Antibody edits against a bacterial topoisomerase DNA-binding C4 zinc finger

Target sequence: MKKKAACSEHADLSPTGITCPECTEGEIVPTRGRFGLMWACSARPKCKFWLKARPTGKHCKHKRNRKTCGALMMEGTKTIPERCSDKECPNHNSHKLKA

Starting antibody Fv, numbered sequentially along each chain: VH: QVQLVQSGSELKKPGASVKVSCKASEYTFIFYGINWVKQAPGQGFEWMGWINTYTGKITYAQGFTGRFVFSLDTSVSTAYLQISSLKAEDTATYYCANTQQGYFGYWGQGTTVTVSS VL: DVVMTQTPPSLPVNPGEPASISCRSSQSLLHSDGKNHLHWYLQKPGQSPQLLIYKASNRFSGVPDRFSGSGSGTDFTLKISWVEAEDVGVYFCSQFMDGRGTFGGGTKLEIK

A model of the two together, with the target as the first chain:
């Protein structure tokens, strides 16, 4: 059975094993939101941290103002590479700069 | 192998200050918060608080909000505990430990601070 | 803060016998993830603590299967199905609900 690449990126809905960076108490898990799948802290609703895509376990290495970003990296899709979860970081939209 | 390596033990006089370091290796420092834990001689553990290595936010336990300061240097993957105005009751072994989903996954070897006149 | 009460404070055991340690919390440790956030550690003589059991019942990597955790809500138990000489030390429980940790008072396990 062959699946499109986009379908493959959404097939793994298992918990991530990744500690929530906001509270360090929860784990990042798939959660059904109002408008679809999100990747949220298991300590919801007390901790409201969430990501648009599954975290990879890596942290963004972009430096600005002598400080490494450090935000969680998110899985890419067929057309969007792995990218930073911090929307203020240039690596959040790195695919728009390169492509 | 994940390691938290603390600075060496110190002998201090009352009123002095001490700064204990906790250097992380073999994992990404900002993945996990750093907790500080006090163990007085022959006693159990007192959680002193933690510093979120990702956001820099600090939480101090009740009783540790005065003379105790947590800090970070993420460029060298190191957390610090500074204790000012040392008292005899500060004599203890101080541990750092990282937080993984609410549990303390790895602990430093401990730093014994002895305060005597 | 959540108060953690451990019993017994001291536990002398013959080698090869089972051991059981209780930890009771002043409030439920059931987390919104459906798991109980109660953790167990061992501090062997002269060493730093090491994690044994996380989230009530999960053995940490490298922990022998003679160690098991159980319980829910406010009552938790650490069991050693048979005690070996290397198990000597102080066992303690912890919690970290809402970003604030506390520890149980500890149980000193000794070989008779």
């Amino acid at each position: 059975m062959k699946k499109k690449a986009a379908c493959s990126e959404h097939a793994d809905l298992s918990p991530t094993g990744i500690t929530c960076p906001e509270c360090t108490e929860g784990e990042i898990v798939p959660t059904r939101g109002r408008f679809g799948l999100m990747w949220a802290c298991s300590a919801r609703p007390k901790c409201k941290f969430w990501l648009k895509a599954r975290p990879t376990g890596k942290h963004c290495k972009h430096k600005r103002n002598r400080k490494t970003c450090g935000a969680l990296m998110m899985e890419g899709t067929k057309t969007i590479p792995e990218r930073c979860s911090d929307k203020e970081c240039p690596n959040h939209n790195s695919h728009k700069l390169k492509a | 192998q994940v390691q938290l390596v603390q600075s060496g033990s110190e002998l201090k006089k009352p009123g002095a200050s001490v700064k204990v370091s906790c250097k992380a290796s073999e994992y990404t420092f900002i993945f996990y918060g750093i907790n500080w834990v006090k163990q007085a001689p022959g006693q159990g553990f007192e959680w002193m608080g933690w510093i979120n290595t990702y956001t820099g936010k600090i939480t101090y336990a009740q009783g540790f909000t005065g003379r105790f300061v947590f800090s970070l240097d993420t460029s060298v993957s190191t957390a610090y505990l500074q204790i000012s105005s040392l008292k005899a009751e500060d004599t203890a072994t101080y541990y750092c430990a990282n937080t993984q989903q609410g549990y303390f996954g790895y602990w430093g070897q401990g730093t014994t601070v002895t305060v005597s006149s | 803060d959540v108060v953690m009460t451990q019993t017994p404070p001291s536990l002398p055991v013959n080698p090869g016998e089972p051991a059981s340690i209780s930890c009771r919390s002043s409030q439920s440790l059931l987390h919104s993830d459906g798991k109980n956030h109660l953790h167990w550690y061992l501090q062997k003589p002269g060493q730093s603590p090491q994690l044994l059991i996380y989230k009530a019942s999960n053995r940490f990597s490298g922990v022998p299967d003679r160690f098991s955790g159980s319980g829910s809500g406010t009552d938790f138990t650490l069991k050693i199905s048979w005690v070996e000489a290397e198990d000597v030390g102080v066992y303690f429980c912890s919690q970290f609900m809402d970003g604030r940790g506390t520890f149980g008072g500890g149980t000193k396990l000794e070989i008779k």

Every structure and outcome here reflects a model's prediction of the interface, and none is a laboratory measurement.

1. What does heavy-chain Gly102→Pro do in CDR-H3? Result: The variant ranks worse than the parent sequence and is dropped. Gly102 forms a backbone-to-backbone hydrogen bond with target Thr24, whereas the variant cannot be placed reliably. Proline lacks an amide hydrogen and restricts the backbone, either of which could disturb that pairing.

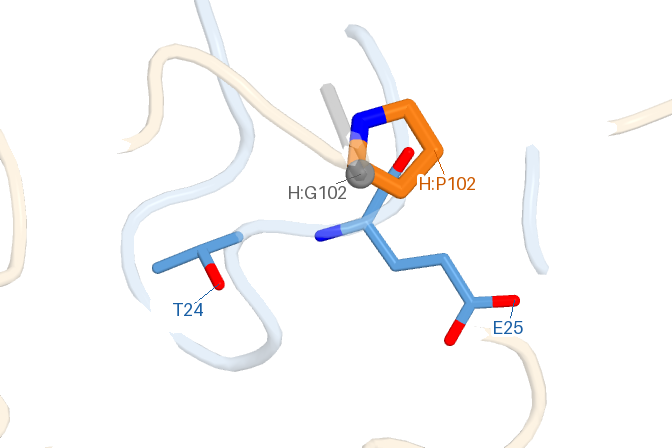
Heavy-chain Gly102→Pro overlaid on the parent's pose near target Thr24 and Glu25, with the old side chain gray, the new one orange and target residues blue. Only one of the repeated predictions is pictured each time, with dashes for its possible hydrogen bonds; the text goes by what most predictions agree on, which may be fewer bonds.

2. How does heavy-chain Phe31→Tyr fare in CDR-H1? Result: The ranking is about the same, so the parent stays. Phe31 lies against target Gly57, Lys58 and His59. Tyrosine keeps only His59, which heavy-chain Thr28 stops touching. The contacts that disappear seem to matter little.

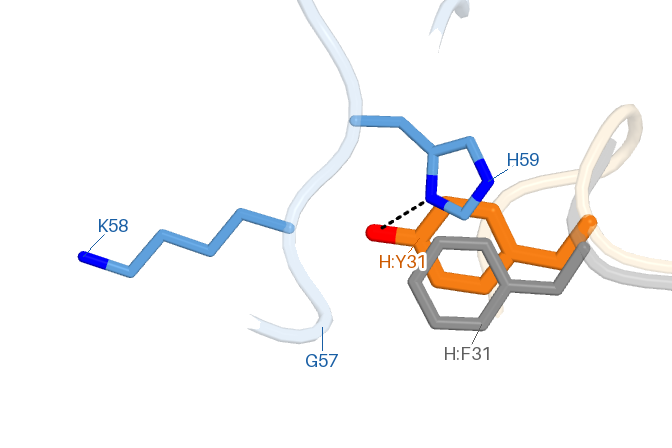
Heavy-chain Phe31→Tyr beside target Gly57, Lys58 and His59.

3. What follows from heavy-chain Asn52→His/Gly102→Thr? Result: The pair is predicted to diminish binding and is set aside. In the parent, Asn52 in CDR-H2 hydrogen-bonds to the backbone of target Pro21 and Glu22, while Gly102 pairs with Thr24. The variant has no dependable placement. Larger side chains may fit poorly so close to the target's backbone, but either edit could be responsible.

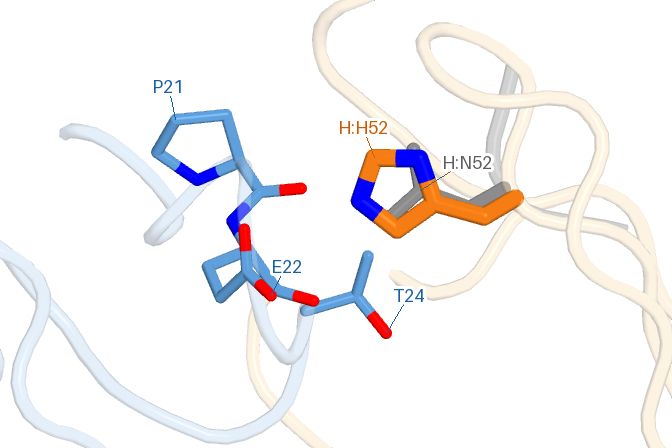
Heavy-chain Asn52→His overlaid on the parent's pose near target Pro21, Glu22 and Thr24.

4. What is the effect of heavy-chain Tyr32→Trp/Gly56→Asp? Result: This variant ranks better and becomes the parent sequence. Tryptophan rests against target Thr19 as tyrosine did, and position 56 in CDR-H2 has no consistent target contact before or after. Elsewhere, target Thr24 gains a hydrogen bond from the heavy-chain Thr99 backbone and contact with light-chain Phe96, while heavy-chain Phe31 loses Lys58. A closer fit around Thr24 may explain the improvement, though neither edit can be credited alone.

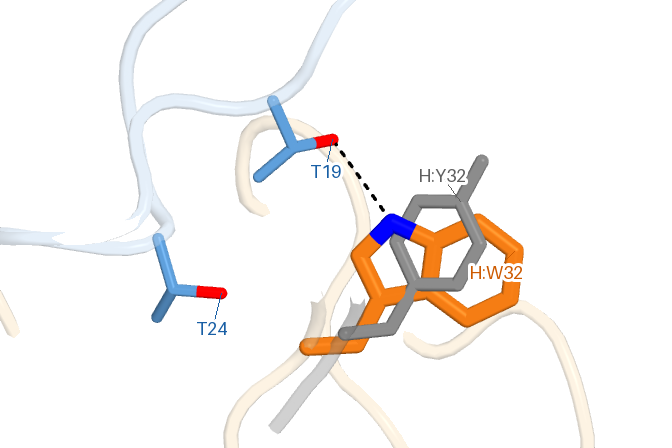
Heavy-chain Tyr32→Trp with target Thr19 and Thr24.

5. What happens with heavy-chain Gly33→Ala/Gly102→Asn? Result: A large predicted loss leaves the parent in place. Gly33 only grazes target Thr24, and Gly102 bonds to its backbone. With both replaced, the model finds no convincing arrangement. There may be little room for side chains around Thr24. Every variant replacing Gly102 has ranked worse, although only proline was tested alone.

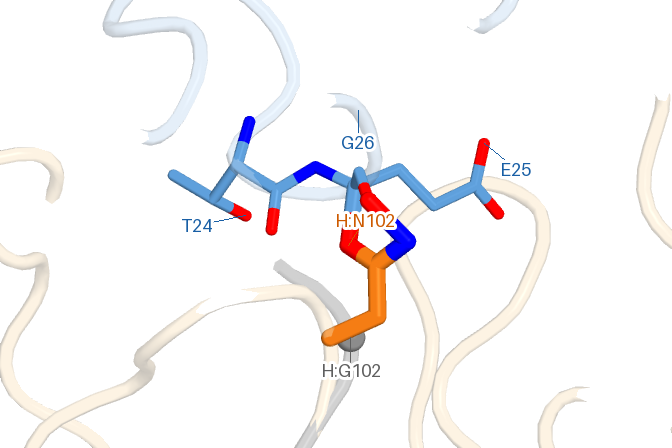
Heavy-chain Gly102→Asn near target Thr24, Glu25 and Gly26.

6. How does heavy-chain Phe31→Tyr behave in the current parent? Result: Again the ranking is essentially unchanged, and phenylalanine stays. Tyrosine preserves the contact with target His59, also touches Gly57 and hydrogen-bonds to its backbone. An added hydrogen bond need not help, perhaps because it merely replaces one to water.

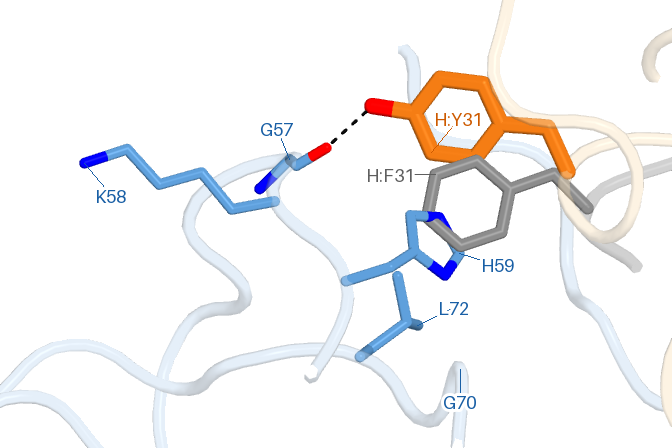
Heavy-chain Phe31→Tyr near target Gly57, Lys58, His59 and Gly70.

7. What does light-chain Asp33→Arg do in CDR-L1? Result: It ranks far worse and is discarded. Aspartate only brushes target Ser42, yet the arginine variant has no reliable binding geometry. So faint a contact does not explain the loss. A long, positive side chain may be unwelcome near this lysine- and arginine-rich target.

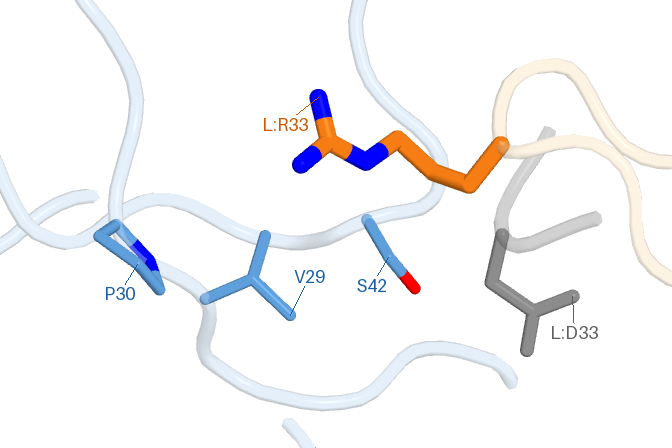
Light-chain Asp33→Arg near target Val29, Pro30 and Ser42.

8. What comes of light-chain Ser32→Gly? Result: Predicted binding holds about level, and the parent is kept. Serine hydrogen-bonds to the backbone of target Ser42, which glycine hardly reaches. That bond appears dispensable.

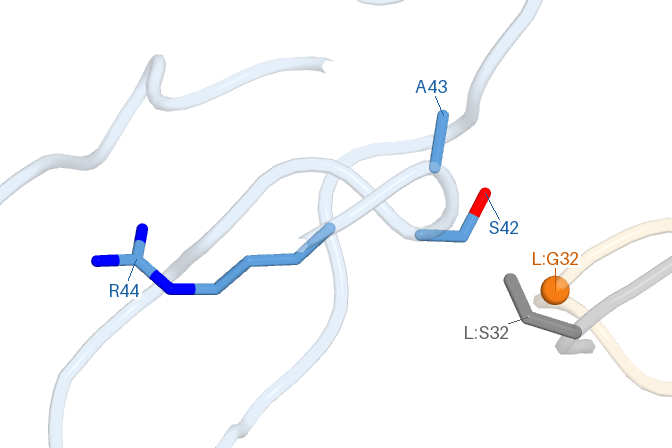
Light-chain Ser32→Gly beside target Ser42, Ala43 and Arg44.

9. How does light-chain Asp98→Lys fare in CDR-L3? Result: The edit is predicted to diminish binding sharply and is not kept. Asp98 forms a salt bridge with target Lys46 and a backbone hydrogen bond to Glu25, whose negative charge lies close to its own. The lysine variant cannot be positioned with confidence. Lysine might suit Glu25, but trading attraction to Lys46 for repulsion probably outweighs that.

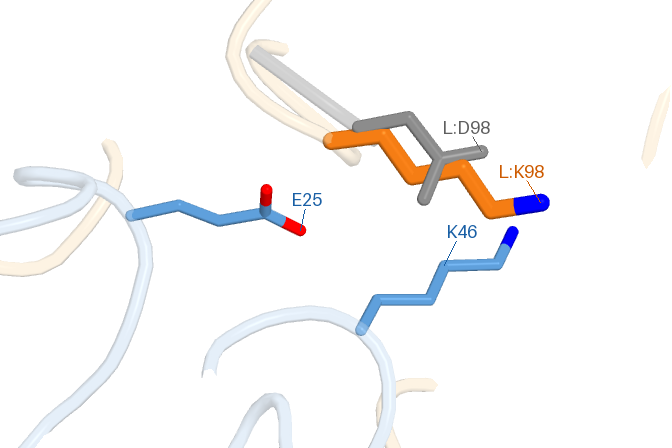
Light-chain Asp98→Lys overlaid on the parent's pose near target Glu25 and Lys46.

10. What about heavy-chain Asn52→Tyr/light-chain Ser32→Asp? Result: The variant ranks much worse, so the parent stands. Asn52 normally bonds to the backbone of target Pro21 and Glu22, and Ser32 to that of Ser42, but the new complex has no trustworthy pose. Both variants placing a ring at position 52 have lost ground, suggesting crowding. Neither isolates that edit, however, and tolerance of glycine at light-chain position 32 does not clear aspartate.

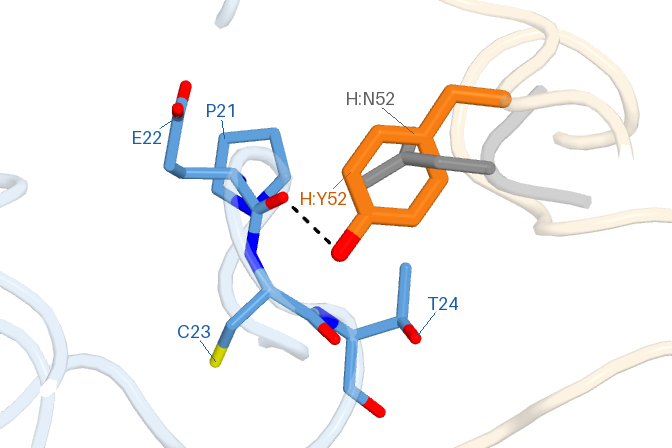
Heavy-chain Asn52→Tyr near target Pro21, Glu22, Cys23 and Thr24.

11. What does light-chain Met97→His/Asp98→Glu change? Result: There is no appreciable predicted gain or loss, and neither edit is carried forward. Histidine, like methionine, only skims target Glu25. Glutamate keeps the Lys46 salt bridge and the backbone bond to Glu25 without the close approach of like charges, while light-chain His31 loses contact with Ala43. Set beside the lysine variant, this suggests that charge matters more than exact length at position 98.

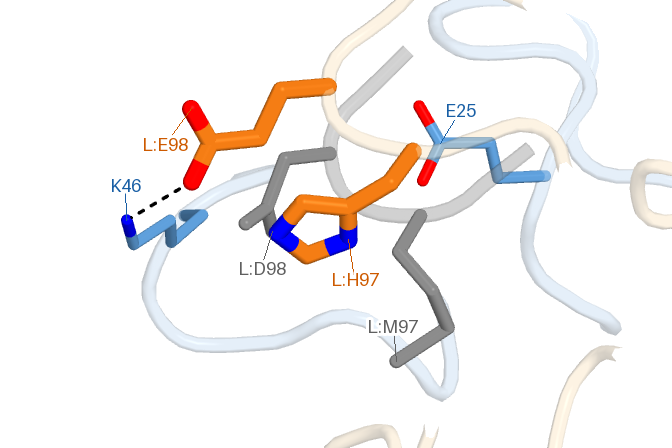
Light-chain Met97→His/Asp98→Glu with target Glu25 and Lys46.

12. What happens with heavy-chain Thr99→Lys/Gln101→Asn in CDR-H3? Result: The predicted loss is large, and both edits are dropped. In the parent, Thr99 sits against target Thr24 and bonds to it through its backbone. Gln101 touches Thr19 and Glu27, bonds to the Gly17 backbone, and uses its own backbone to bond with Thr19 and Thr24. The variant yields no credible placement. Lysine may crowd Thr24, or asparagine may be too short to preserve the packing; the pair cannot distinguish these explanations.

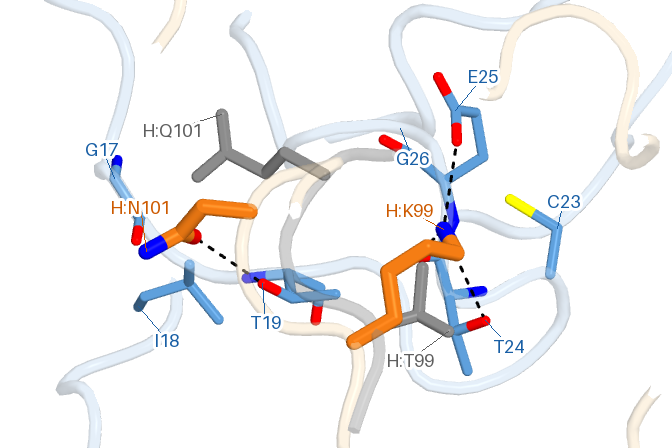
Heavy-chain Thr99→Lys/Gln101→Asn near target Gly17, Thr19 and Thr24.

13. What is the effect of heavy-chain Gln101→Leu? Result: It is predicted to boost binding and joins the parent sequence. Leucine gives up glutamine's hydrogen bonds to target Gly17 and Thr24 but retains the backbone bond to Thr19 and the packing against Thr19 and Glu27. Neighboring heavy-chain Gly102 gains a backbone pairing with Glu25. The site seems to reward nonpolar contact with the carbon portions of these side chains more than an amide's hydrogen bonding.

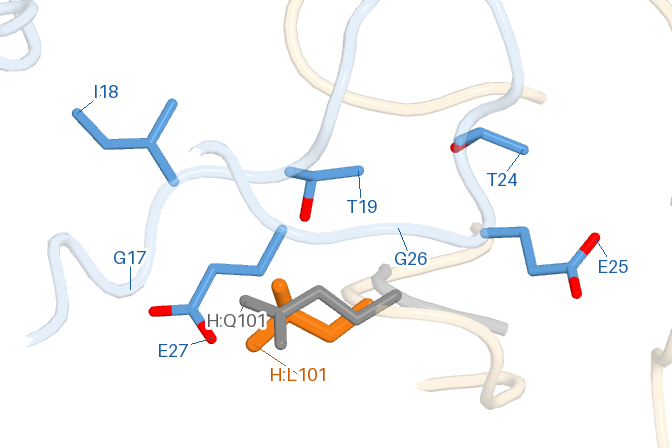
Heavy-chain Gln101→Leu near target Gly17, Thr19, Thr24, Glu25 and Glu27.

14. How does heavy-chain Tyr54→Thr fare in CDR-H2? Result: It ranks about level with the parent, which is retained. Tyrosine lies against target Pro21 and Ala71, while threonine makes only glancing contact with Pro21. Heavy-chain Trp32 also loses a hydrogen bond that it makes to Thr19 in this parent. Neither that bond nor the ring at position 54 appears essential.

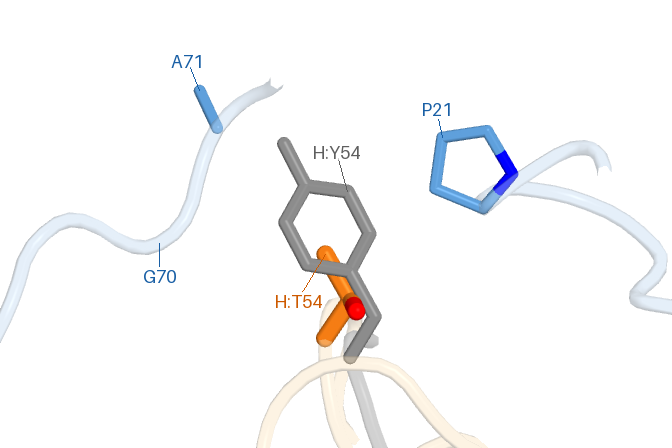
Heavy-chain Tyr54→Thr near target Pro21, Gly70 and Ala71.

15. What does heavy-chain Trp32→Asn do in CDR-H1? Result: The variant ranks far better and becomes the parent sequence. Asparagine still touches target Thr19, though without tryptophan's hydrogen bond. Heavy-chain Tyr27 now bonds to the His59 backbone and lies against His59 and Lys61. Meanwhile, heavy-chain Ile30, Trp50 and Tyr54 lose contact with target Gly70, Cys23 and Ala71, respectively. The local contact does not explain the gain; removing a bulky ring may let CDR-H1 settle differently.

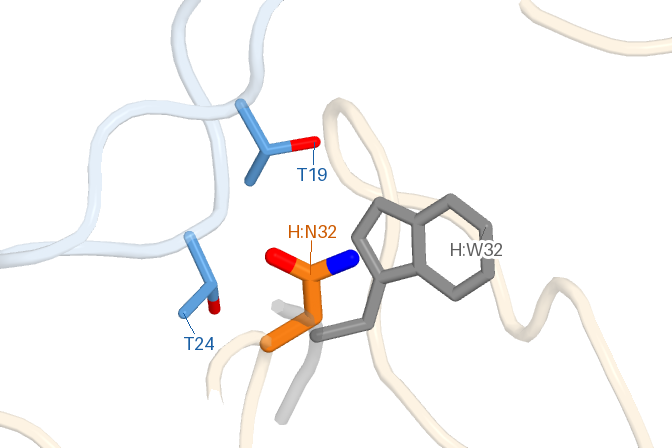
Heavy-chain Trp32→Asn with target Thr19 and Thr24.

The best design overall carries heavy-chain Tyr32→Asn/Gly56→Asp/Gln101→Leu. It ranks far better than the start, with a confidently predicted interface.

Final sequence: VH: QVQLVQSGSELKKPGASVKVSCKASEYTFIFNGINWVKQAPGQGFEWMGWINTYTDKITYAQGFTGRFVFSLDTSVSTAYLQISSLKAEDTATYYCANTQLGYFGYWGQGTTVTVSS VL: DVVMTQTPPSLPVNPGEPASISCRSSQSLLHSDGKNHLHWYLQKPGQSPQLLIYKASNRFSGVPDRFSGSGSGTDFTLKISWVEAEDVGVYFCSQFMDGRGTFGGGTKLEIK

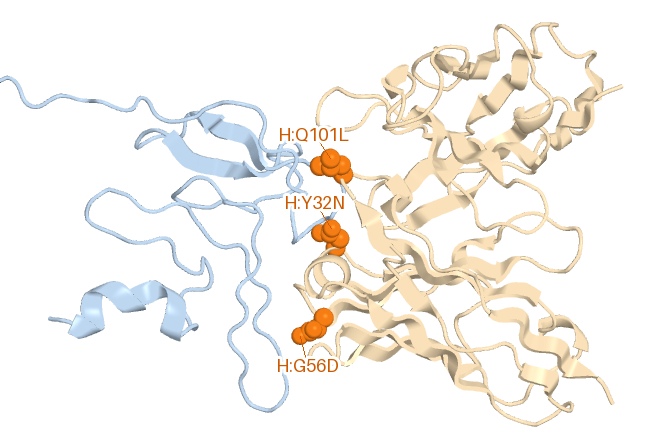
The final complex, with the target pale blue, the binder pale orange and side chains that differ from the start as orange spheres.

The predictions favor a close fit around the target loop from Gly17 to Glu27. Heavy-chain Trp50, Thr99 and Gly102 meet Thr24, and Asn52 bonds to the Glu22 backbone. Light-chain His31 and the backbones of light-chain Asp98 and Gly99 hydrogen-bond to Glu25. At the other contact patch, heavy-chain Tyr27, Thr28 and Phe31 gather around target His59. Heavy-chain Asp56 bridges to Lys67, and framework Thr74 and Ser75 reach Thr68 and Arg66, though their separate contributions are untested.

On the heavy chain, the favored choices are glycine at 102, nonpolar leucine at 101 and compact asparagine rather than tryptophan at 32. On the light chain, position 98 is best kept acidic to face target Lys46. Heavy-chain positions 31 and 54 and light-chain position 32 allow some variation. The predictions disfavor proline at heavy-chain 102 and charge reversal at light-chain 33 or 98. Larger side chains at heavy-chain 33, 52 and 99 also warrant caution, although that evidence comes only from paired edits.